A binder for this site has to satisfy mixed chemistry: a helix bearing charged and amide side chains runs beside a strand and its loops, with methionine, leucine and proline among the polar groups. Covering the nonpolar surface must not leave those groups buried without partners. The target was an HMA domain-containing protein from unclassified Terriglobia, and the binder was an 81-residue helical minibinder.

Target sequence: MTRVQLRYQLLKPVDEALMKSINNAHAIYGIEQIKLQPSLEEILVEYDASRLSIDKVENSLKRAGIPATRILPTPPAPPAPPAAPPA

Starting binder sequence: GPEEDFELIKKYIEKLSLKEIIEIAKKNPELSNQILTLYGFYKYSDENSKEIREAMERQFKEYRKNAKKIAEALKEYLKNQ

Predicted complex (target, then binder):
């Protein structure tokens, strides 16, 4: 099993329906854990990458009624900007 | 033991609203995910599929070490209502 963790921003406040959807999403094949963060604004999704792709995880959350957008890792800092203006 | 602690957690969660469980989770940030996950599992237990039960059994093995602390946090909140 290749356990990978993704971070998602929830797109609506936590309510009873969202809690129910999160509970039900634990039945999704390849999902290992769903961790609602203390802020109540994010979830961490642990999944088996040998069974699911990132796109399948995202689609599974949408189908489960969990409106969320993936929080991407910060890219590496860009190279220093060009210093020279044109001549 | 842990099984008795989970039975207490279930009983306490049945007395709590989502607003109250969120307050408890915020007061106990190291336990907040476990508190919120247990809330969802016990509150919606009538909808337990076999797959949900199996998934939660795996997660609750990790929660066993904290079950007493979680039960005490819920009990303390209910006591101070």
């Amino acid at each position: 099993m290749t356990r990978v963790q993704l971070r998602y921003q929830l797109l609506k406040p936590v309510d009873e329906a969202l809690m129910k959807s999160i509970n039900n999403a634990h039945a999704i094949y390849g999902i290992e854990q769903i961790k609602l963060q203390p802020s109540l604004e994010e979830i961490l999704v642990e999944y088996d990458a040998s069974r699911l792709s990132i796109d399948k995880v995202e689609n599974s959350l949408k189908r489960a009624g969990i409106p969320a957008t993936r929080i991407l890792p910060t890219p590496p800092a860009p190279p220093a900007p060009p210093a020279a203006p044109p001549a | 033991g842990p099984e008795e602690d989970f039975e207490l957690i279930k009983k306490y969660i049945e007395k709590l609203s989502l607003k109250e469980i969120i307050e408890i989770a915020k007061k106990n940030p190291e336990l907040s995910n476990q508190i919120l996950t247990l809330y969802g599992f016990y509150k919606y237990s009538d909808e337990n599929s076999k797959e949900i039960r199996e998934a939660m059994e795996r997660q609750f093995k990790e929660y066993r070490k904290n079950a007493k602390k979680i039960a005490e946090a819920l009990k303390e909140y209910l006591k101070n209502q």

All structures and binding outcomes described here were computed, and none was measured. Each round compared one substitution with the parent, the best design up to that point.

## Round 1: E47L

E47L replaced a glutamate in binder helix 3 that formed a salt bridge with target Lys20. The resulting design was predicted to be a looser binder than the parent and was dropped. Leu47 made no lasting target contact, and binder Tyr44 lost a hydrogen bond to target Glu16. Removing the charge pair probably weakened this polar patch.

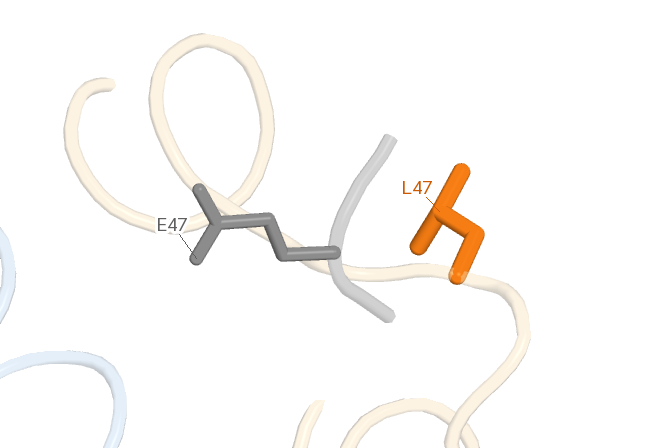
E47L, with the old binder overlaid on the new pose, the old side chain gray and the new one orange; target residues, blue in close-ups, are too distant to appear here. These views use one predicted model apiece and draw its polar contacts as dashes; the discussion ignores those that don't recur across predictions.

## Round 2: K26R

K26R changed a lysine in binder helix 2 that grazed target Pro38 and Leu40. This variant was modelled to bind about as well as the parent, which was retained. Arg26 only brushed Leu40, suggesting that the choice of cation mattered little at this margin.

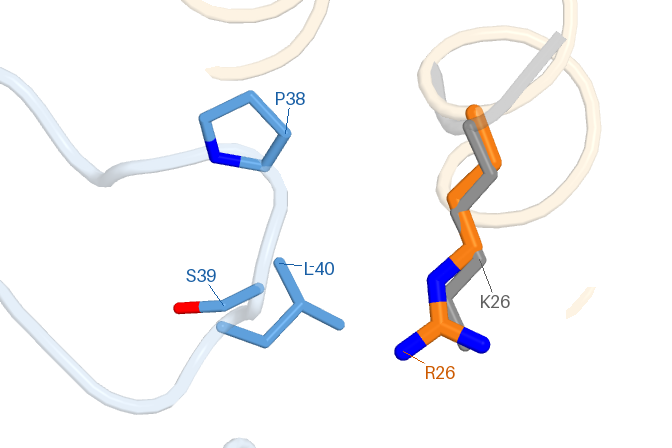
K26R beside target Pro38, Ser39 and Leu40.

## Round 3: L18M

L18M altered a leucine in binder helix 2 that rested against target Asp15, Glu16 and Met19. Predicted binding was impaired, and Leu18 stayed. Met18 kept those neighbours and reached target Val14, while binder Tyr39 gained contact with Met19. The added contacts did not explain the loss, although ordering the more flexible methionine may have carried a cost.

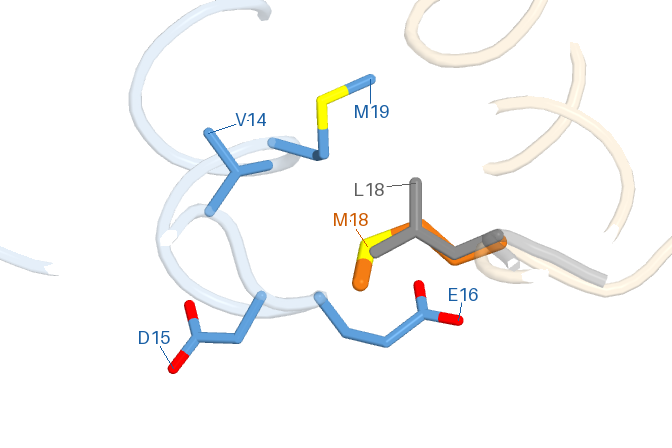
L18M with target Val14, Asp15, Glu16 and Met19.

## Round 4: G40A

G40A added a methyl group in binder helix 3, where glycine made only marginal contact with target Asn23. Compared with the parent, it produced equivalent predicted binding and was not adopted. Ala40 sat against Asn23, so there appeared to be room for a methyl but little reward for placing it beside an amide.

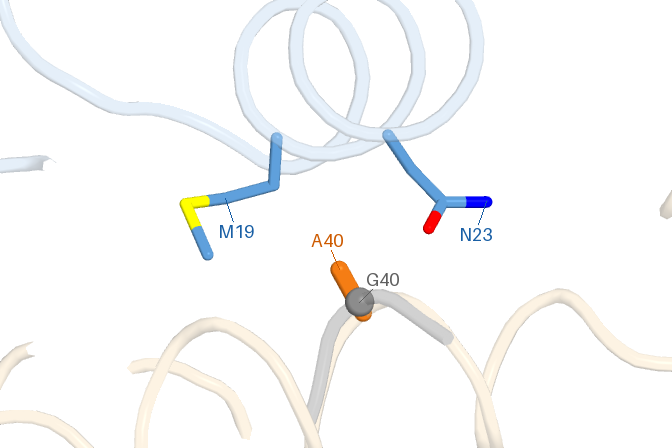
G40A with target Met19 and Asn23.

## Round 5: I22K

I22K replaced an isoleucine in binder helix 2 that lay against target Leu40. The resulting design was computed to be about as tight a binder as the parent, so Ile22 remained. Lys22 contacted target Leu40 and Val14 and hydrogen-bonded to the Val14 backbone. Its methylene chain plausibly stood in for isoleucine, while the new bond may have offered little over bonding to water.

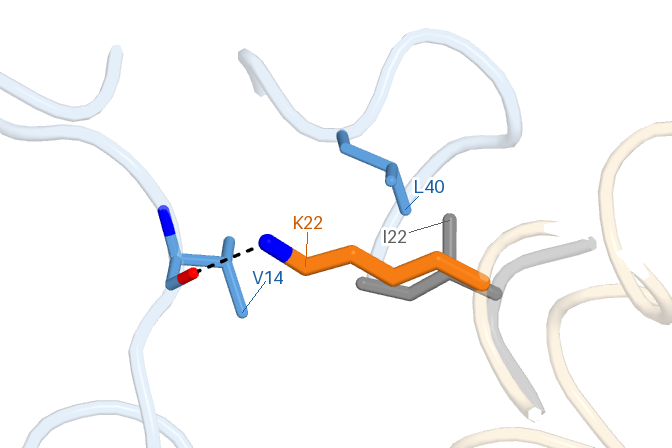
I22K with target Val14 and Leu40.

## Round 6: L36F

L36F introduced an aromatic ring in binder helix 3, where the leucine touched the target's own Leu36. This variant was predicted to bind better and became the parent. Phe36 kept that contact and extended to target Met19 and Leu40. The broader side chain probably filled a hydrophobic patch spanning the target's helix, strand and loop more completely.

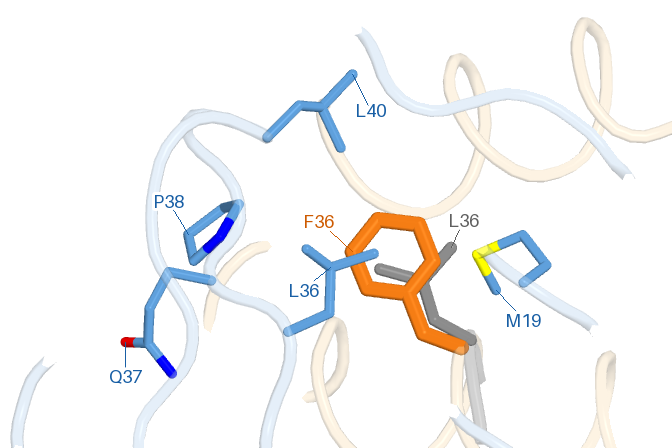
L36F among target Met19, Leu36, Gln37, Pro38 and Leu40.

## Round 7: Q59L

Q59L replaced a glutamine in binder helix 4 that hydrogen-bonded to target His26 and the Glu32 backbone and lay against Gln33. Modelled binding was improved, and the substitution joined L36F in the parent.

Leu59 kept only the Gln33 contact. However, binder Arg58 now met Glu32 and bonded to its backbone, and binder Ile52 reached target Asn23. Leucine favors helices and is cheaper to remove from water than glutamine, which may have helped while a neighbour took over the backbone bond.

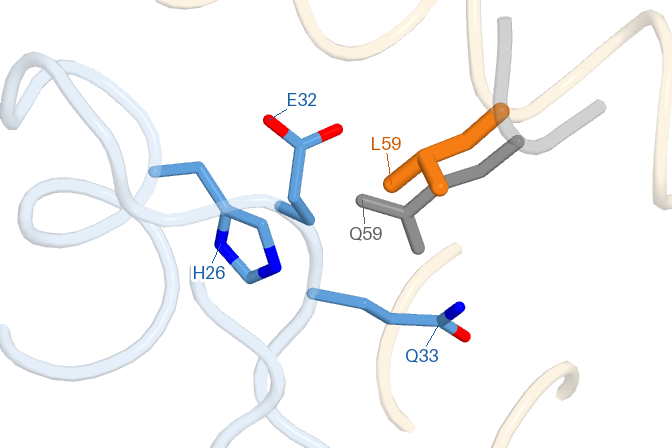
Q59L with target His26, Glu32 and Gln33.

## Round 8: G40E

G40E placed a carboxylate at binder Gly40, whose backbone hydrogen-bonded to target Asn23 in this parent. The substitution produced looser predicted binding and was discarded. Glu40 pressed against target Met19, Ile22 and Asn23. Binder Tyr44 gained contact with target Glu16 and Asn23 but lost its bond to the Glu16 backbone. The bond from binder Phe41 to Asn23 and the salt bridge from binder Glu47 to target Lys20 also disappeared. A space that accepted alanine was probably too confined for a larger, charged group.

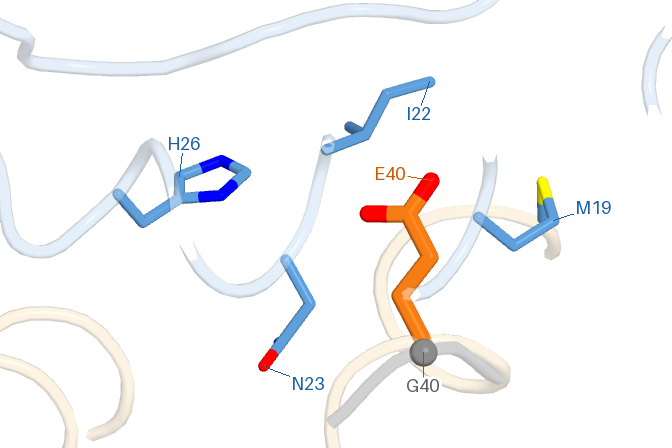
G40E with target Met19, Ile22, Asn23 and His26.

## Round 9: F36L

F36L restored the original leucine, now alongside binder Leu59, in place of the ring touching target Met19, Leu36 and Leu40. The revertant was predicted to be a looser binder, and Phe36 stayed. The leucine reached only target Leu36, and binder Tyr39 lost its hold on target Glu16 and Met19. New hydrogen bonds elsewhere apparently did not compensate, supporting the inference that the ring's reach mattered.

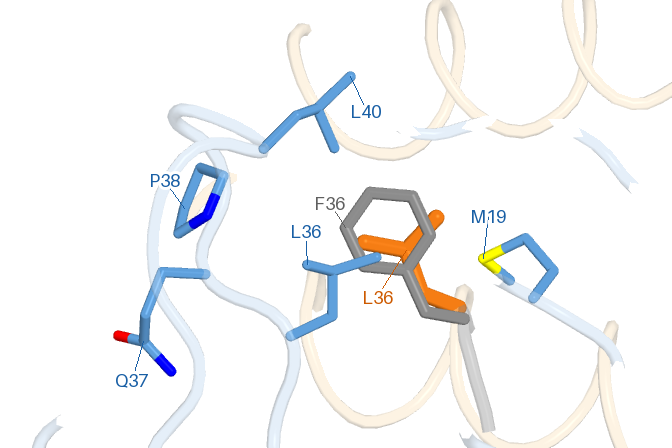
F36L among target Met19, Leu36, Gln37, Pro38 and Leu40.

## Round 10: F36W

F36W enlarged the binder ring that contacted target Met19, Leu36 and Leu40. This variant was modelled to bind far worse and was rejected. Trp36 touched the same residues, but binder Ser32 lost contact with target Pro38, and binder Tyr39 with target Glu16 and Met19. The indole was probably too bulky to fit without displacing its neighbours.

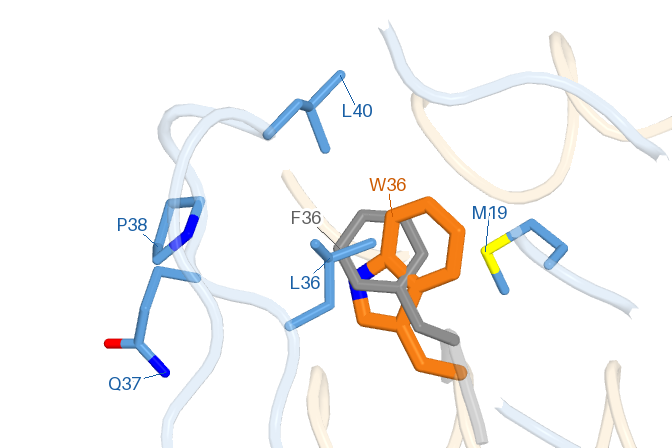
F36W among target Met19, Leu36, Gln37, Pro38 and Leu40.

## Round 11: Y63H

Y63H changed a tyrosine in binder helix 4 that both lay against target Gln33 and hydrogen-bonded to it. Predicted binding was severely impaired, so Tyr63 was kept. His63 still bonded to Gln33 but no longer packed against it. Farther away, binder Glu47 lost its salt bridge, and binder Asn48 and Ile52 parted from target Asn23. The larger phenol ring may have helped to seat the whole binder.

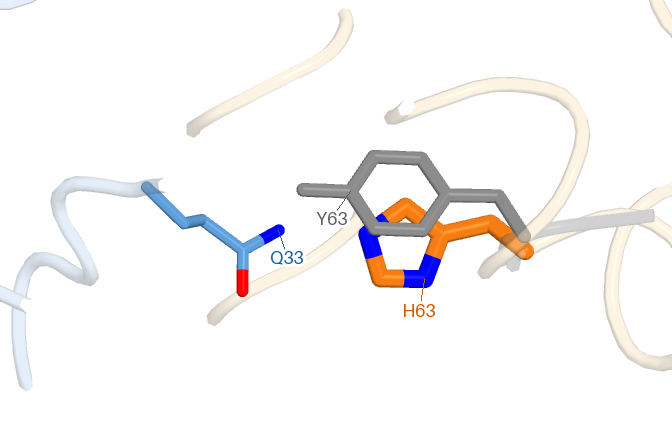
Y63H beside target Gln33.

## Round 12: S32L

S32L replaced a serine in binder helix 3 that sat against target Pro38. Relative to the parent, it produced looser computed binding and was set aside. Leu32 contacted target Leu36, Pro38 and Leu40, and binder Leu18 and Asn33 also gained interactions, but binder Tyr63 lost its hydrogen bond to target Gln33. The extra bulk may have shifted the binder, trading fit elsewhere for local contact.

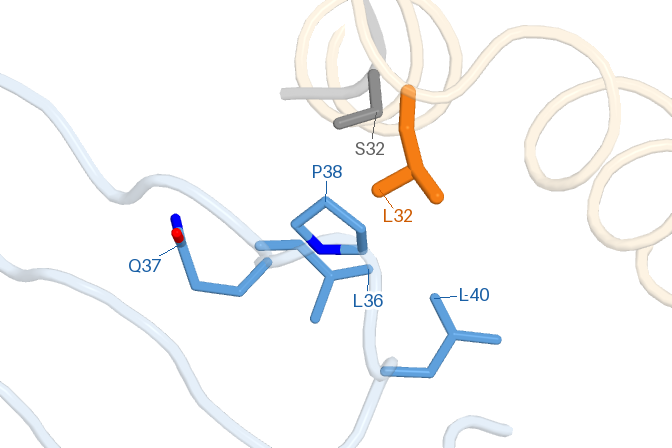
S32L with target Leu36, Gln37, Pro38 and Leu40.

## Round 13: E7D

E7D shortened an acidic side chain in binder helix 1 that had no persistent target contact. The resulting design was expected to bind about as tightly as the parent, which stood. Asp7 likewise stayed clear of the target, consistent with a position outside the interface. Binder Ile52 lost contact with target Asn23 at no evident cost.

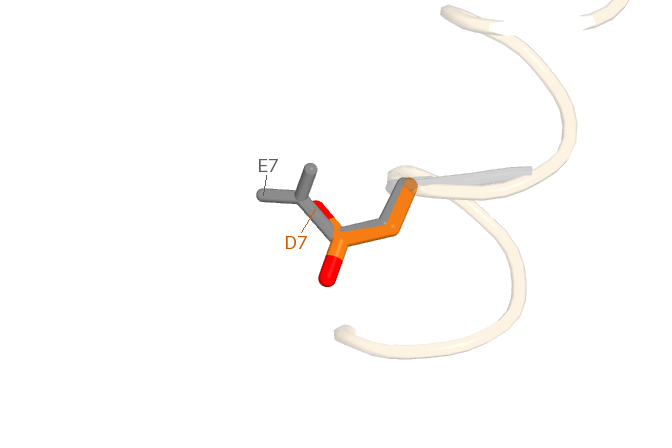
E7D, with no target residue near enough to be drawn.

## Round 14: Y44A

Y44A truncated a tyrosine in binder helix 3 that hydrogen-bonded to the side chain and backbone of target Glu16 and lay across Met19 and Lys20. This variant was predicted to bind worse and was dropped. Ala44 still touched Met19 and Lys20 but lacked the bonds to Glu16. The binder's Glu47 salt bridge was also lost, as were the links from its Asn48 and Ile52 to target Asn23. Tyrosine probably anchored this region to the target helix.

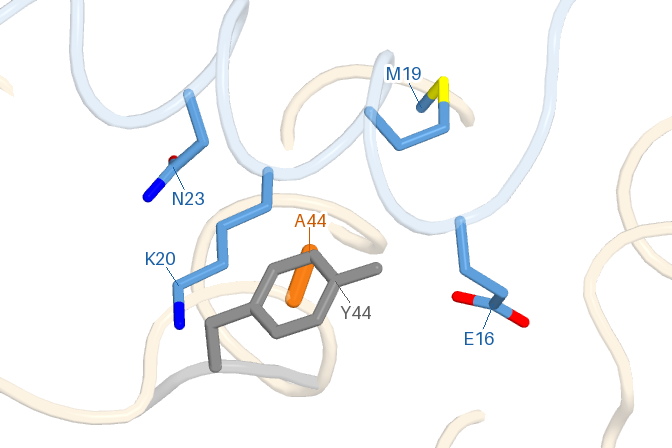
Y44A with target Glu16, Met19, Lys20 and Asn23.

## Round 15: N48Q

N48Q lengthened a binder loop residue that hydrogen-bonded to target Asn23. Modelled binding was essentially preserved, and the parent was unchanged. Gln48 only skimmed Asn23, binder Ile52 exchanged its Asn23 contact for one with target His26, and binder Glu62 bonded to target Gln33. The original bond was perhaps dispensable, or offset by these gains.

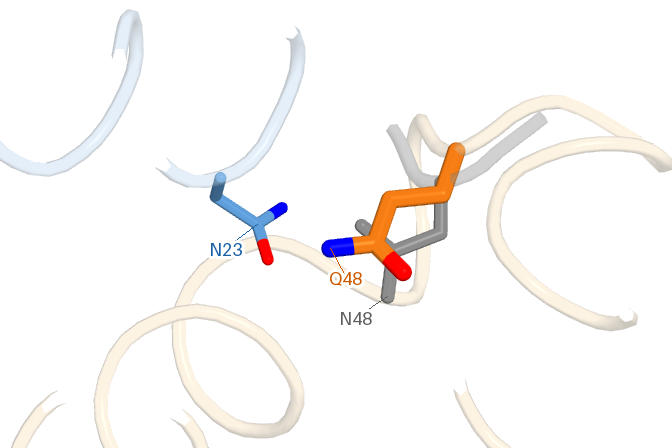
N48Q beside target Asn23.

## Round 16: F60I

F60I replaced a phenylalanine in binder helix 4 with no stable target contact. It produced predicted binding equivalent to the parent's and was not carried forward. Ile60 did not engage the target either, although binder Tyr44 gained contact with target Asn23. The interface seemed not to depend on this ring.

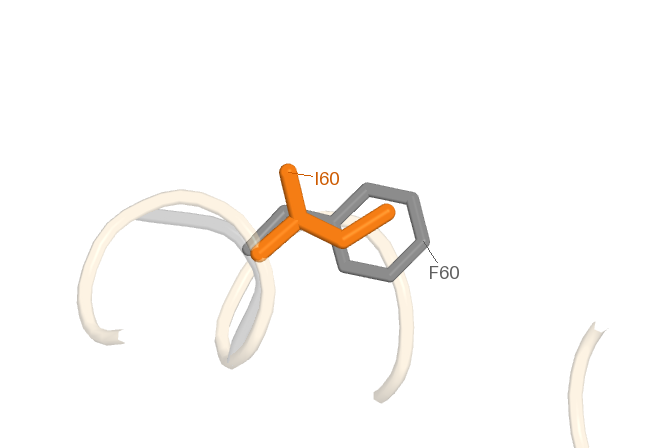
F60I, with no target residue close enough to appear.

## Round 17: A55V

A55V enlarged an alanine in binder helix 4 that rested on target His26. The resulting design was computed to be about as tight a binder as the parent, so Ala55 stayed. Val55 still met only His26, while target Asn23 gained contact with binder Tyr44 and lost it with Ile52. The added methyl groups apparently found little more to cover.

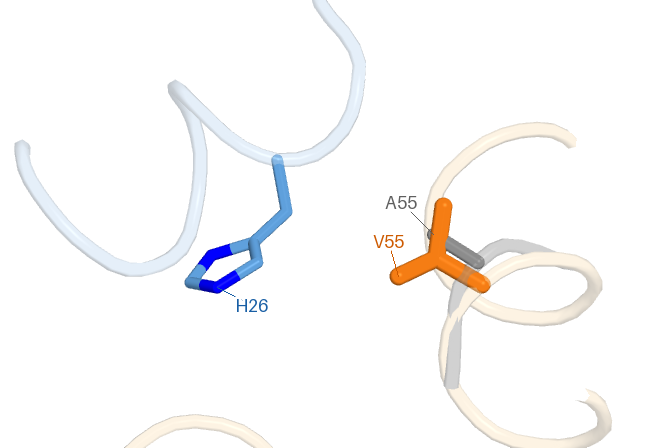
A55V beside target His26.

## Round 18: F36Q

F36Q put an amide in place of the binder ring spanning target Met19, Leu36 and Leu40. This variant was predicted to bind far worse and was rejected. Gln36 touched only target Leu36, and binder Ser32, Tyr39 and Glu47 lost their respective contacts with target Pro38, Met19 and Lys20, although binder Ser45 gained a bond to target Asn23. Glutamine probably lacked both the shape and the nonpolar surface for this patch.

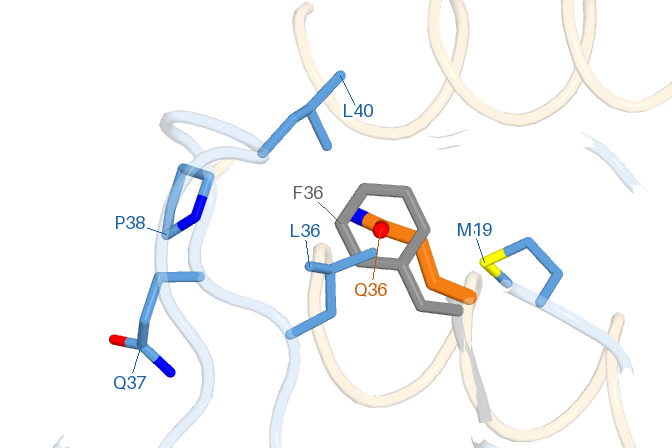
F36Q among target Met19, Leu36, Gln37, Pro38 and Leu40.

## The final design and what the target favors

The best design carried L36F and Q59L. It was predicted to bind far better than the starting binder, and its interface was modelled with confidence.

Final binder sequence: GPEEDFELIKKYIEKLSLKEIIEIAKKNPELSNQIFTLYGFYKYSDENSKEIREAMERLFKEYRKNAKKIAEALKEYLKNQ

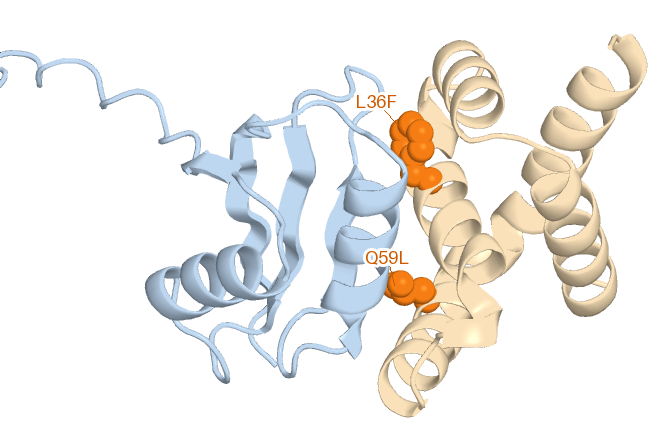
The final complex, with the target pale blue, the binder pale orange and the substituted side chains, Phe36 and Leu59, as orange spheres.

The predictions favored a closely fitted hydrophobic centre, with phenylalanine at binder position 36 spanning target Met19, Leu36 and Leu40. Leucine there appeared too small, tryptophan too large and glutamine too polar. Along the target helix, they favored binder Tyr44 bonding to target Glu16, an acidic residue at binder position 47 opposite target Lys20, and leucine over methionine at binder position 18. Against target Gln33, they preferred binder Leu59 to glutamine and Tyr63 to histidine.

The substitutions tried at binder positions 7, 22, 26, 48, 55 and 60 made little predicted difference. Binder positions 32 and 40 were best kept small, with serine at the former and glycine or alanine at the latter. The predictions disfavored leucine at 32 and glutamate at 40, where added local contact came with the loss of polar interactions elsewhere.